An isoleucine at the start of a helix, touched through both side chain and backbone by the starting antibody Fv, marked the site on this target, a DUF1874 domain-containing protein from Desulfurella. All structures and binding outcomes described here were computed, and none was measured.

Target sequence: MVFLQSLISKNFFDIEILLKFATIHIMVYVLNGPILTNFGLFRYRRITILQAKKILKSSTFISAVGHEATAMLLSDLLEAEIKYNRVAIVMQEGDIAVVFHLLTRLEEGQILSISELCSKDYTLGLLKKLE

Starting Fv: VH: EVQLVQSGAEVKKPGASVKVSCKASGYNITDDDLYWVRQAPGQGLEWIGEIYFEVGQINFNEKFKSRATLTVDTSTSTAYLELSSLRSEDTAVYYCAREDDENYWGQGTLVTVSS VL: DIQMTQSPSSLSASVGDRVTITCKASQNIYRDLAWFQQKPGKAPKGLIYSARILQSGVPSRFSGSGSGTDFTLTISSLQPEDFATYYCQQGVYLPLTFGQGTKVEIK

Computed backbone of the complex, before any changes:
Amino acid sequence: MVFLQSLISKNFFDIEILLKFATIHIMVYVLNGPILTNFGLFRYRRITILQAKKILKSSTFISAVGHEATAMLLSDLLEAEIKYNRVAIVMQEGDIAVVFHLLTRLEEGQILSISELCSKDYTLGLLKKLE
Amino acid sequence: EVQLVQSGAEVKKPGASVKVSCKASGYNITDDDLYWVRQAPGQGLEWIGEIYFEVGQINFNEKFKSRATLTVDTSTSTAYLELSSLRSEDTAVYYCAREDDENYWGQGTLVTVSS
Amino acid sequence: DIQMTQSPSSLSASVGDRVTITCKASQNIYRDLAWFQQKPGKAPKGLIYSARILQSGVPSRFSGSGSGTDFTLTISSLQPEDFATYYCQQGVYLPLTFGQGTKVEIK
């Protein structure tokens, strides 16, 4: 509580919204590929590794990465414990997902190092369900 | 059309504070990260800090952490940078910027600190 | 803090020339490098993100390459409107850091 007040100007602050961003319970997912399992209004944009790490460090998240080599790669890349987990995801309003998409197909059992990833095409995105 | 419009130039004395505004139009200011950069005359770009709205986090360059405050007023779609205990080396153009597939910057706000 | 070192600090070139600017990071930043163009008295303008992806509306004569620590911005045929200072920026580690800039002057 005191920390937030020290960072905020009383003349221009909406402390209720900032606290909501810090305390709102939303589901956070990690996905391998931008696959939507339900209809709705979504926003999907590119993010950096730093932005992805911030999301995963500040939230409890559910991995839906169904390929073990990808889960290991993402754990190293994003400095988070991203487990192999084959689950179907149905996002609700307000849910977000960190979406990784490696455009180069990995061979079965292949494990990429971080240095090998630098030579591969991939995308990292943020998917938000708006409705 | 997405725009970031900043407040006008300011002249301040050492030890004072300045508050620069950055009004977003064409989008909700909380939809994307907003960060602040400054540029001293004839110098390069220096990152000050950011508001990361996805998780409600404010991060600062340690150089500014004790003197800088970032706030947002969502009802007016306006962000603010306040820098206190101003020194002559704080003379710079201050920019707000948003990060997404289309990188947008405010027009800049010149802050001059002189005795 | 991650140091971003650009080379050269300045250059002069003629319209139509191929211009190459390099940026070196002090440690691995993967592909999370952006390039910006700044003209005198104006705000910076994003050119390239993720090392090689052009921002919307950026002419195809601009291209980026590299990964890890070594990155390059290329202007394939320099135009009069390309007189500017160019900055690289890493997006992996806080504080976010910029290169010192490369001034491109038209001969």

The prefixes H: and L: mark the binder's heavy and light chains, unprefixed residues belong to the target, and numbering is sequential along each chain. Initially, acidic heavy-chain residues faced Arg43, Arg45, Arg46 and Lys54, while the light chain lay over that isoleucine, Ile49, and reached Asp121.

The first candidate, H:D31E with H:D32N in CDR-H1, was about as likely to bind as the start, by the model. H:Glu31 kept a backbone hydrogen bond to Arg43 but lost the salt bridge, and neutral H:Asn32 only grazed its former partner, Arg45. Neither bridge seemed essential.

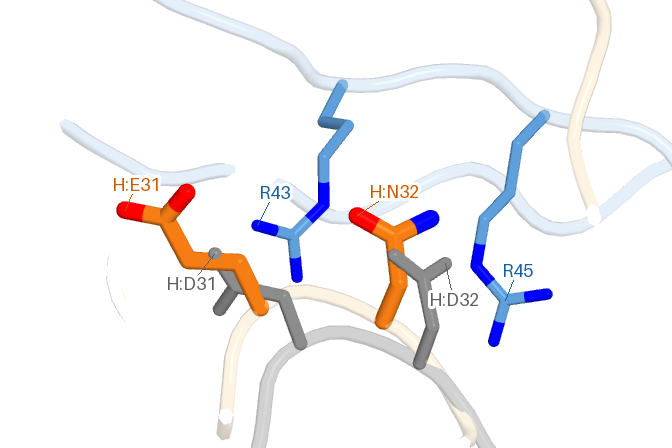
H:D31E and H:D32N beside Arg43 and Arg45, with old side chains in gray, new ones in orange and target residues in blue. Here and below, any dashes link polar atoms that lie close in one sampled model; the text goes by what most predictions agree on, which may be fewer bonds.

H:D32Q with H:E54I also left the predicted chance of binding unchanged. Both salt bridges to Arg45 disappeared, but H:Gln32 hydrogen-bonded to it, and H:Ile54 in CDR-H2 exchanged Leu126 for Ile55 and Ile96. These contacts may have offset the lost charge pairs.

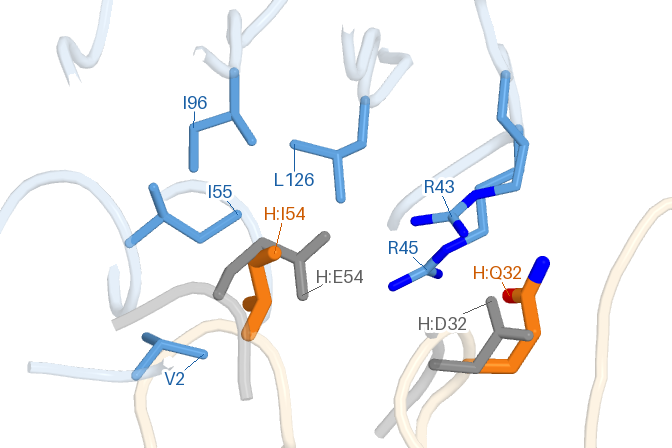
H:D32Q and H:E54I with Arg43, Arg45, Ile55, Ile96 and Leu126.

L:R52K with L:L94E was far more likely to bind, by the model, and became the running best. L:Lys52 in CDR-L2 preserved the salt bridge to Asp121. L:Glu94 in CDR-L3 still rested against Leu50, as the leucine had, and added a salt bridge to Lys54. The pose shifted, and the L:Gly91 backbone gained hydrogen bonds to Thr48 and Leu50. Glutamate plausibly suited this border between hydrophobic and basic surface, although neither mutation was tested alone.

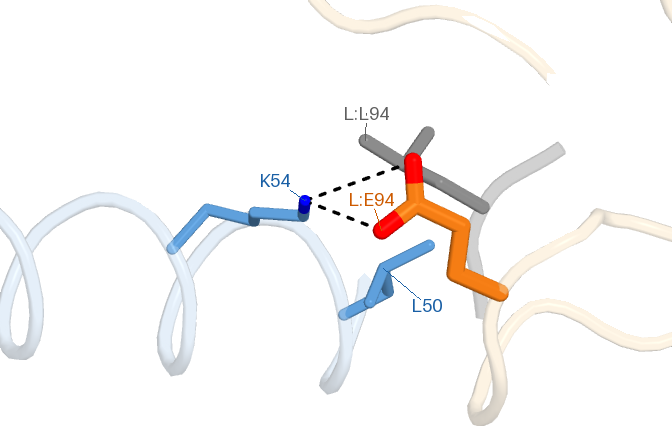
L:L94E beside Leu50 and Lys54.

H:Y52F with H:D101E made no appreciable difference to the prediction. Without its hydroxyl, the CDR-H2 ring stayed on Gln51 but traded Lys54 for Ile55 and Leu126. The longer H:Glu101 in CDR-H3 lost the salt bridge to Arg46, which thus appeared dispensable.

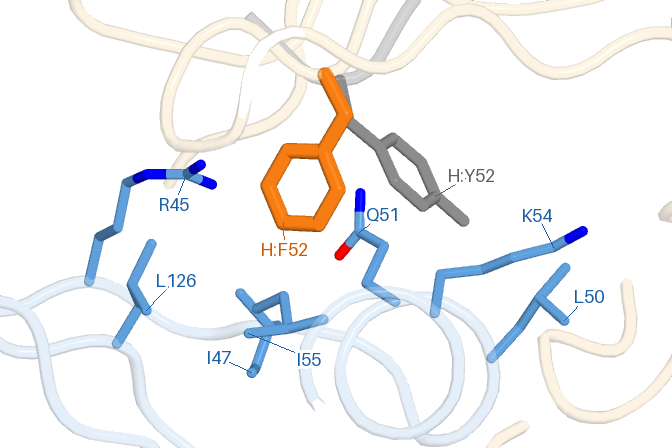
H:Y52F among Gln51, Lys54, Ile55 and Leu126.

With H:V55I and L:R31K, modelled binding was again about as likely. H:Ile55 met Ile55 as the valine had. L:Lys31 in CDR-L1 lost a hydrogen bond to the Cys118 backbone, but retained its bonds to the Lys120 backbone and Asp121 and touched Tyr122. Either cation evidently fitted.

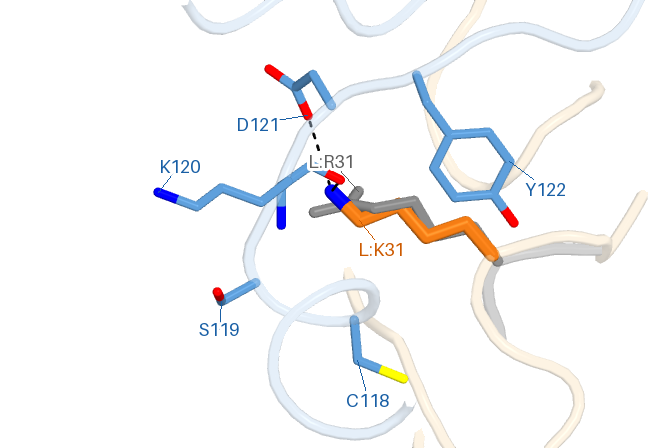
L:R31K with Cys118, Lys120, Asp121 and Tyr122.

H:Y52F combined with L:Y93K came out level with the running best. H:Phe52 added contact with Ile55, while L:Lys93, like the tyrosine, hardly reached the target. As the pose moved, H:Glu50 gained a salt bridge to Lys54 and H:Glu54 lost one to Arg43, perhaps an even exchange.

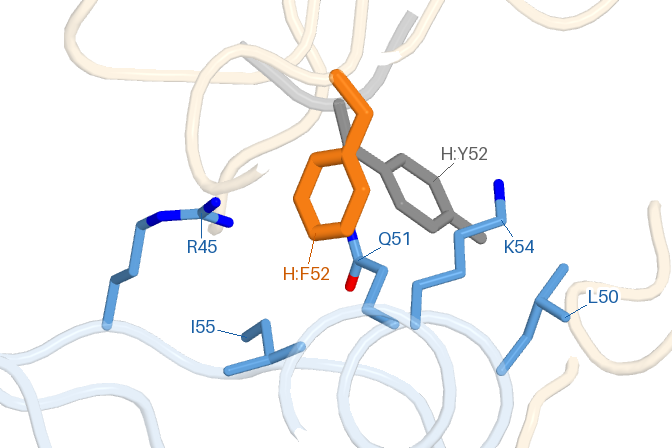
H:Y52F beside Gln51, Lys54 and Ile55.

L:D32L with L:V92H was far less likely to bind, by the model. No reliable complex emerged, so only the old contacts offered clues. L:Asp32 in CDR-L1 had lain against Thr48 and Ile49 and hydrogen-bonded to the Ile49 backbone, which a leucine side chain cannot do. L:Val92 in CDR-L3 had touched Ile49, with its backbone bonded to Lys53. Either replacement could have disrupted this close fit.

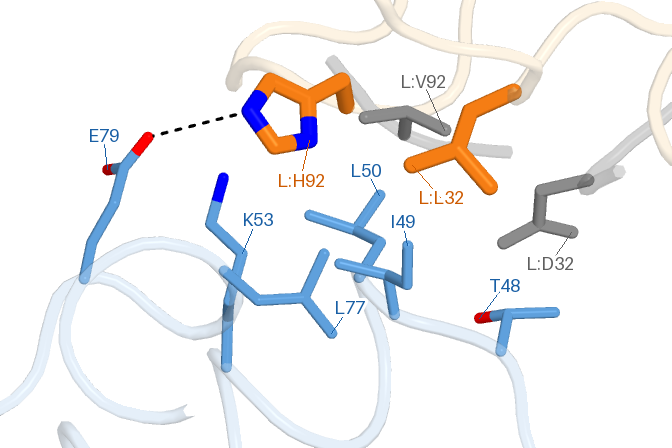
L:D32L and L:V92H with Thr48, Ile49, Leu50 and Lys53.

For L:D32F with L:L96Y, predicted binding was also far less likely, and the binder could not be placed with confidence. Phenylalanine removed the hydrogen-bond acceptor facing Ile49, and tyrosine enlarged a CDR-L3 side chain that had sat against Leu50. Lost bonding, crowding or both may have been responsible.

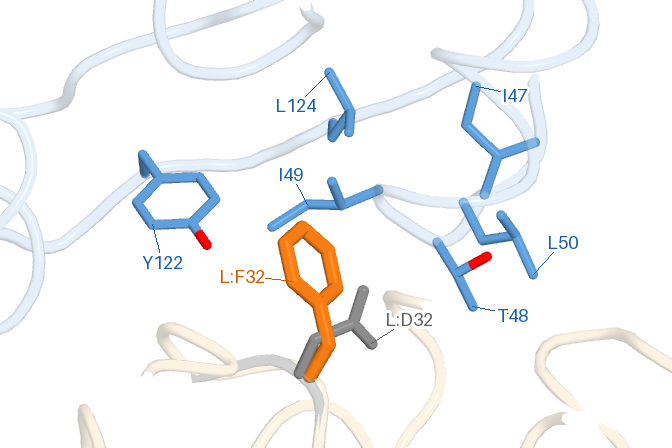
L:D32F near Thr48, Ile49 and Leu50, with the variant laid onto the earlier design's pose.

L:Y30R with the reversion L:E94L sharply lowered the modelled likelihood of binding and left the pose uncertain. L:Tyr30 in CDR-L1 had covered a hydrophobic patch of Ile49, Leu77, Ile114 and Cys118, plausibly a poor setting for arginine. The reversion also removed the charge that paired with Lys54, so the loss could not be assigned to one mutation.

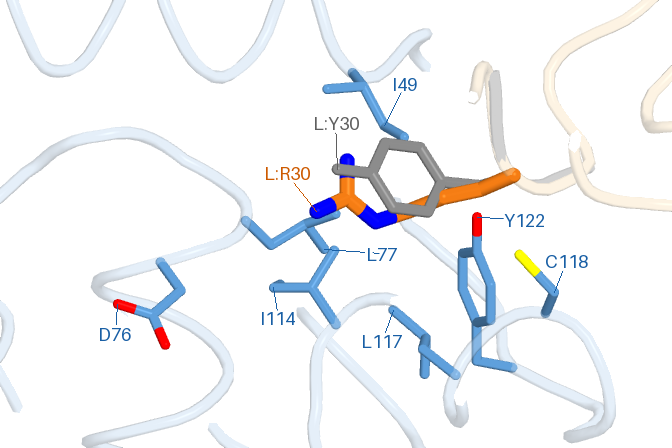
L:Y30R near Ile49, Leu77, Ile114 and Cys118, with the variant laid onto the earlier design's pose.

H:D33N with H:E54D was more likely to bind, by the model, and was carried forward. H:Asn33 in CDR-H1 hydrogen-bonded to Arg45 in place of a salt bridge and let go of Gln51. The shorter H:Asp54 left Leu126, kept salt bridges to Arg43 and Lys128, and added one to Arg45 and a backbone hydrogen bond to Lys128. A compact acid may have nested better among these basic strand residues, though the shifted pose and H:Asn33 could also have contributed.

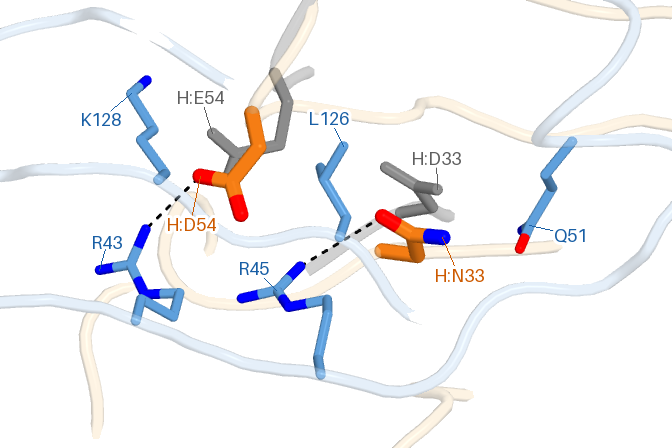
H:D33N and H:E54D with Arg43, Arg45, Gln51, Leu126 and Lys128.

H:E50Y with L:G91E neither raised nor lowered the predicted chance of binding. H:Tyr50 in CDR-H2 was as peripheral as the glutamate had been. L:Glu91 kept the glycine's backbone bonds, leaned on Thr48 and Leu50, and hydrogen-bonded to Gln51. Rearranged heavy-chain contacts around Arg43 may have cancelled any benefit.

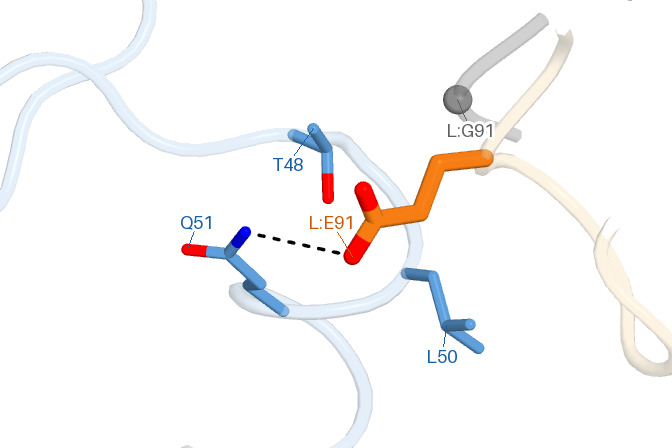
L:G91E beside Thr48, Leu50 and Gln51.

The model rated H:G56N with L:Y93D about as likely to bind as the running best. Position H:56 in CDR-H2 made no lasting contact with either residue. L:Asp93 formed a salt bridge to Lys53 but also approached Glu79, so repulsion possibly balanced attraction.

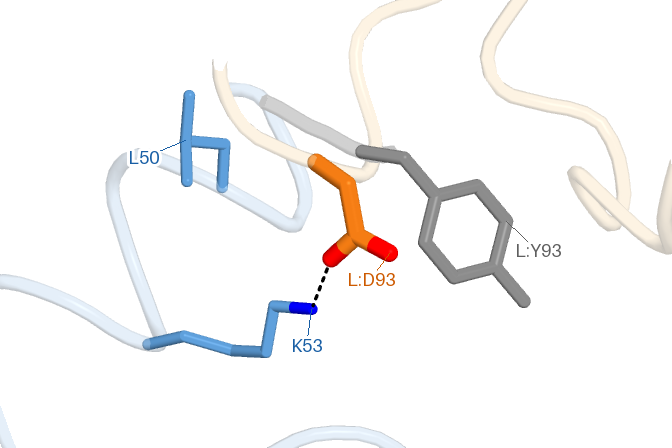
L:Y93D beside Leu50 and Lys53.

L:Y30E with L:R31G likewise left the prediction essentially where it was. L:Glu30 still touched Ile49 and Leu77 but not Ile114, and L:Gly31 gave up the salt bridge to Asp121. A new bridge from H:Asp100 to Arg45 may have compensated, but the contacts did not fully explain this tolerance.

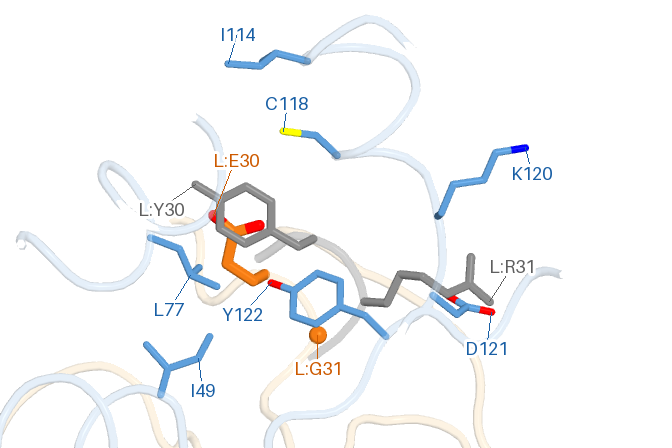
L:Y30E and L:R31G with Ile49, Leu77, Ile114 and Asp121.

L:R31Y with L:D32H was far less likely to bind, by the model. L:Tyr31 lost the Asp121 salt bridge but spread over Cys118, Ser119, Lys120 and Tyr122. L:His32 still touched Ile49, yet hydrogen-bonded to Tyr122 instead of the Ile49 backbone. Elsewhere, H:Asp54 lost its bridge to Lys128. Since glycine had been tolerated at L:31, the loss of L:Asp32 was the stronger suspect, although the tyrosine's bulk was not excluded.

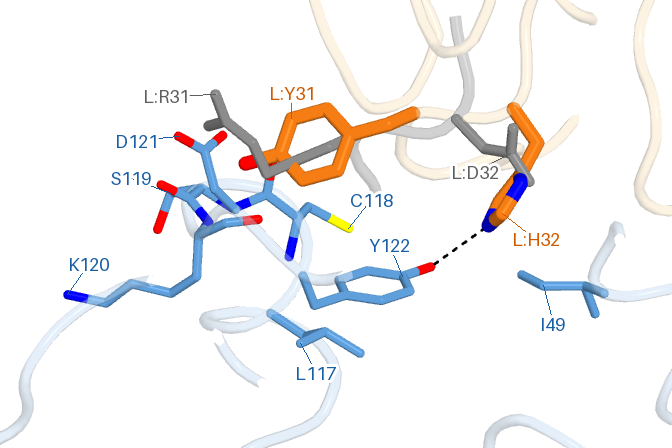
L:R31Y and L:D32H with Ile49, Cys118, Lys120, Asp121 and Tyr122.

H:Y52F with L:V92I made modelled binding less likely. H:Phe52 added Lys54 and Ile55 to its contact with Gln51. L:Ile92 stayed on Ile49 but lost the backbone hydrogen bond to Lys53, and H:Asp54 lost bonds to Arg43 and Lys128. Earlier tolerance of H:Y52F pointed toward the larger L:Ile92, though that had been in a different background.

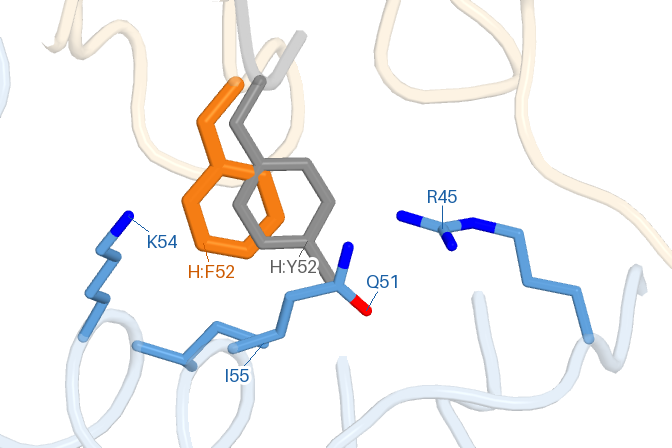
H:Y52F near Gln51, Lys54 and Ile55, with the old binder laid onto the new pose.

H:D101N with L:Y30L had little effect on the predicted chance of binding. H:Asn101 only brushed Arg46, as the aspartate had in the running best. L:Leu30 kept Ile49 and Ile114 and exchanged Leu77 for Cys118, suggesting that this patch did not require an aromatic ring.

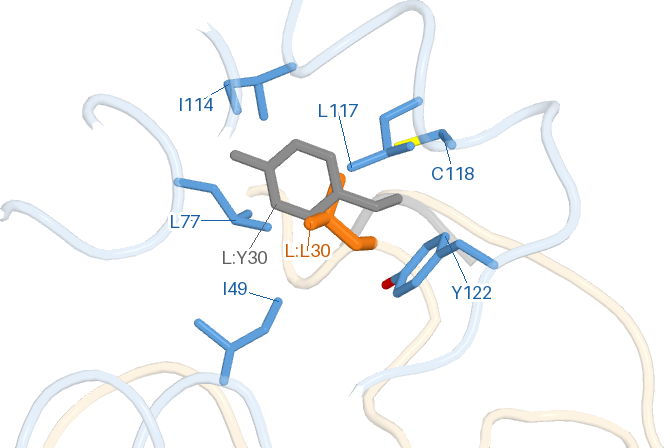
L:Y30L among Ile49, Leu77, Ile114 and Cys118.

H:D32Y with H:D100S was more likely to bind, by the model, and became the running best. H:Tyr32 lay against Arg45 without the former salt bridge, and H:Ser100 in CDR-H3 preserved the backbone hydrogen bond to Arg46. H:Gln57 gained contact with Ile55. An aromatic face can suit arginine, and removing two acids may have eased repulsion between the acidic loops, but these effects were not separated.

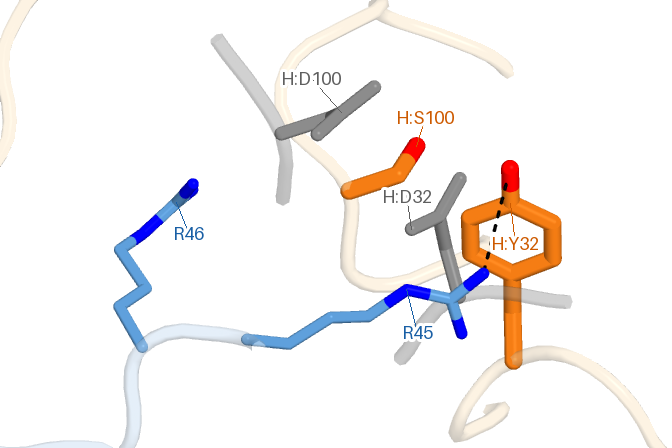
H:D32Y and H:D100S beside Arg45 and Arg46.

This design was the best overall, with a confidently predicted interface, and by the model it was far more likely to bind than the start. It carried H:D32Y, H:D33N, H:E54D, H:D100S, L:R52K and L:L94E.

Final Fv: VH: EVQLVQSGAEVKKPGASVKVSCKASGYNITDYNLYWVRQAPGQGLEWIGEIYFDVGQINFNEKFKSRATLTVDTSTSTAYLELSSLRSEDTAVYYCARESDENYWGQGTLVTVSS VL: DIQMTQSPSSLSASVGDRVTITCKASQNIYRDLAWFQQKPGKAPKGLIYSAKILQSGVPSRFSGSGSGTDFTLTISSLQPEDFATYYCQQGVYEPLTFGQGTKVEIK

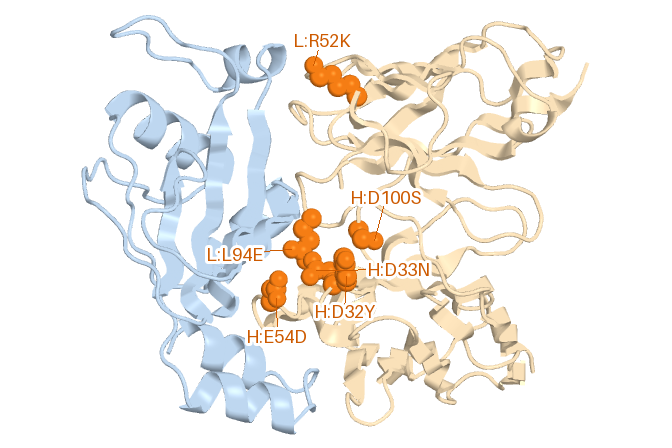
The final complex, with the target in pale blue, the binder in pale orange and side chains that differ from the start as orange spheres.

The predictions favored a close light-chain fit around Thr48, Ile49 and Leu50. This meant aspartate at L:32 bonding to the Ile49 backbone, valine at L:92, leucine at L:96, and glutamate at L:94 spanning Leu50 and Lys54. A cation at L:52 paired with Asp121, while tyrosine, leucine and even glutamate were tolerated at L:30. On the heavy chain, the favored combination placed a short acid at H:54 between Arg43 and Lys128, tyrosine at H:32 against Arg45, and neutral polar residues at H:33 and H:100. Extra salt bridges did not by themselves ensure a better prediction. With the caveat that all were tested in pairs, the changes to avoid were bulkier replacements for L:Asp32, larger side chains at L:92 or L:96, and arginine at L:30 combined with loss of L:Glu94.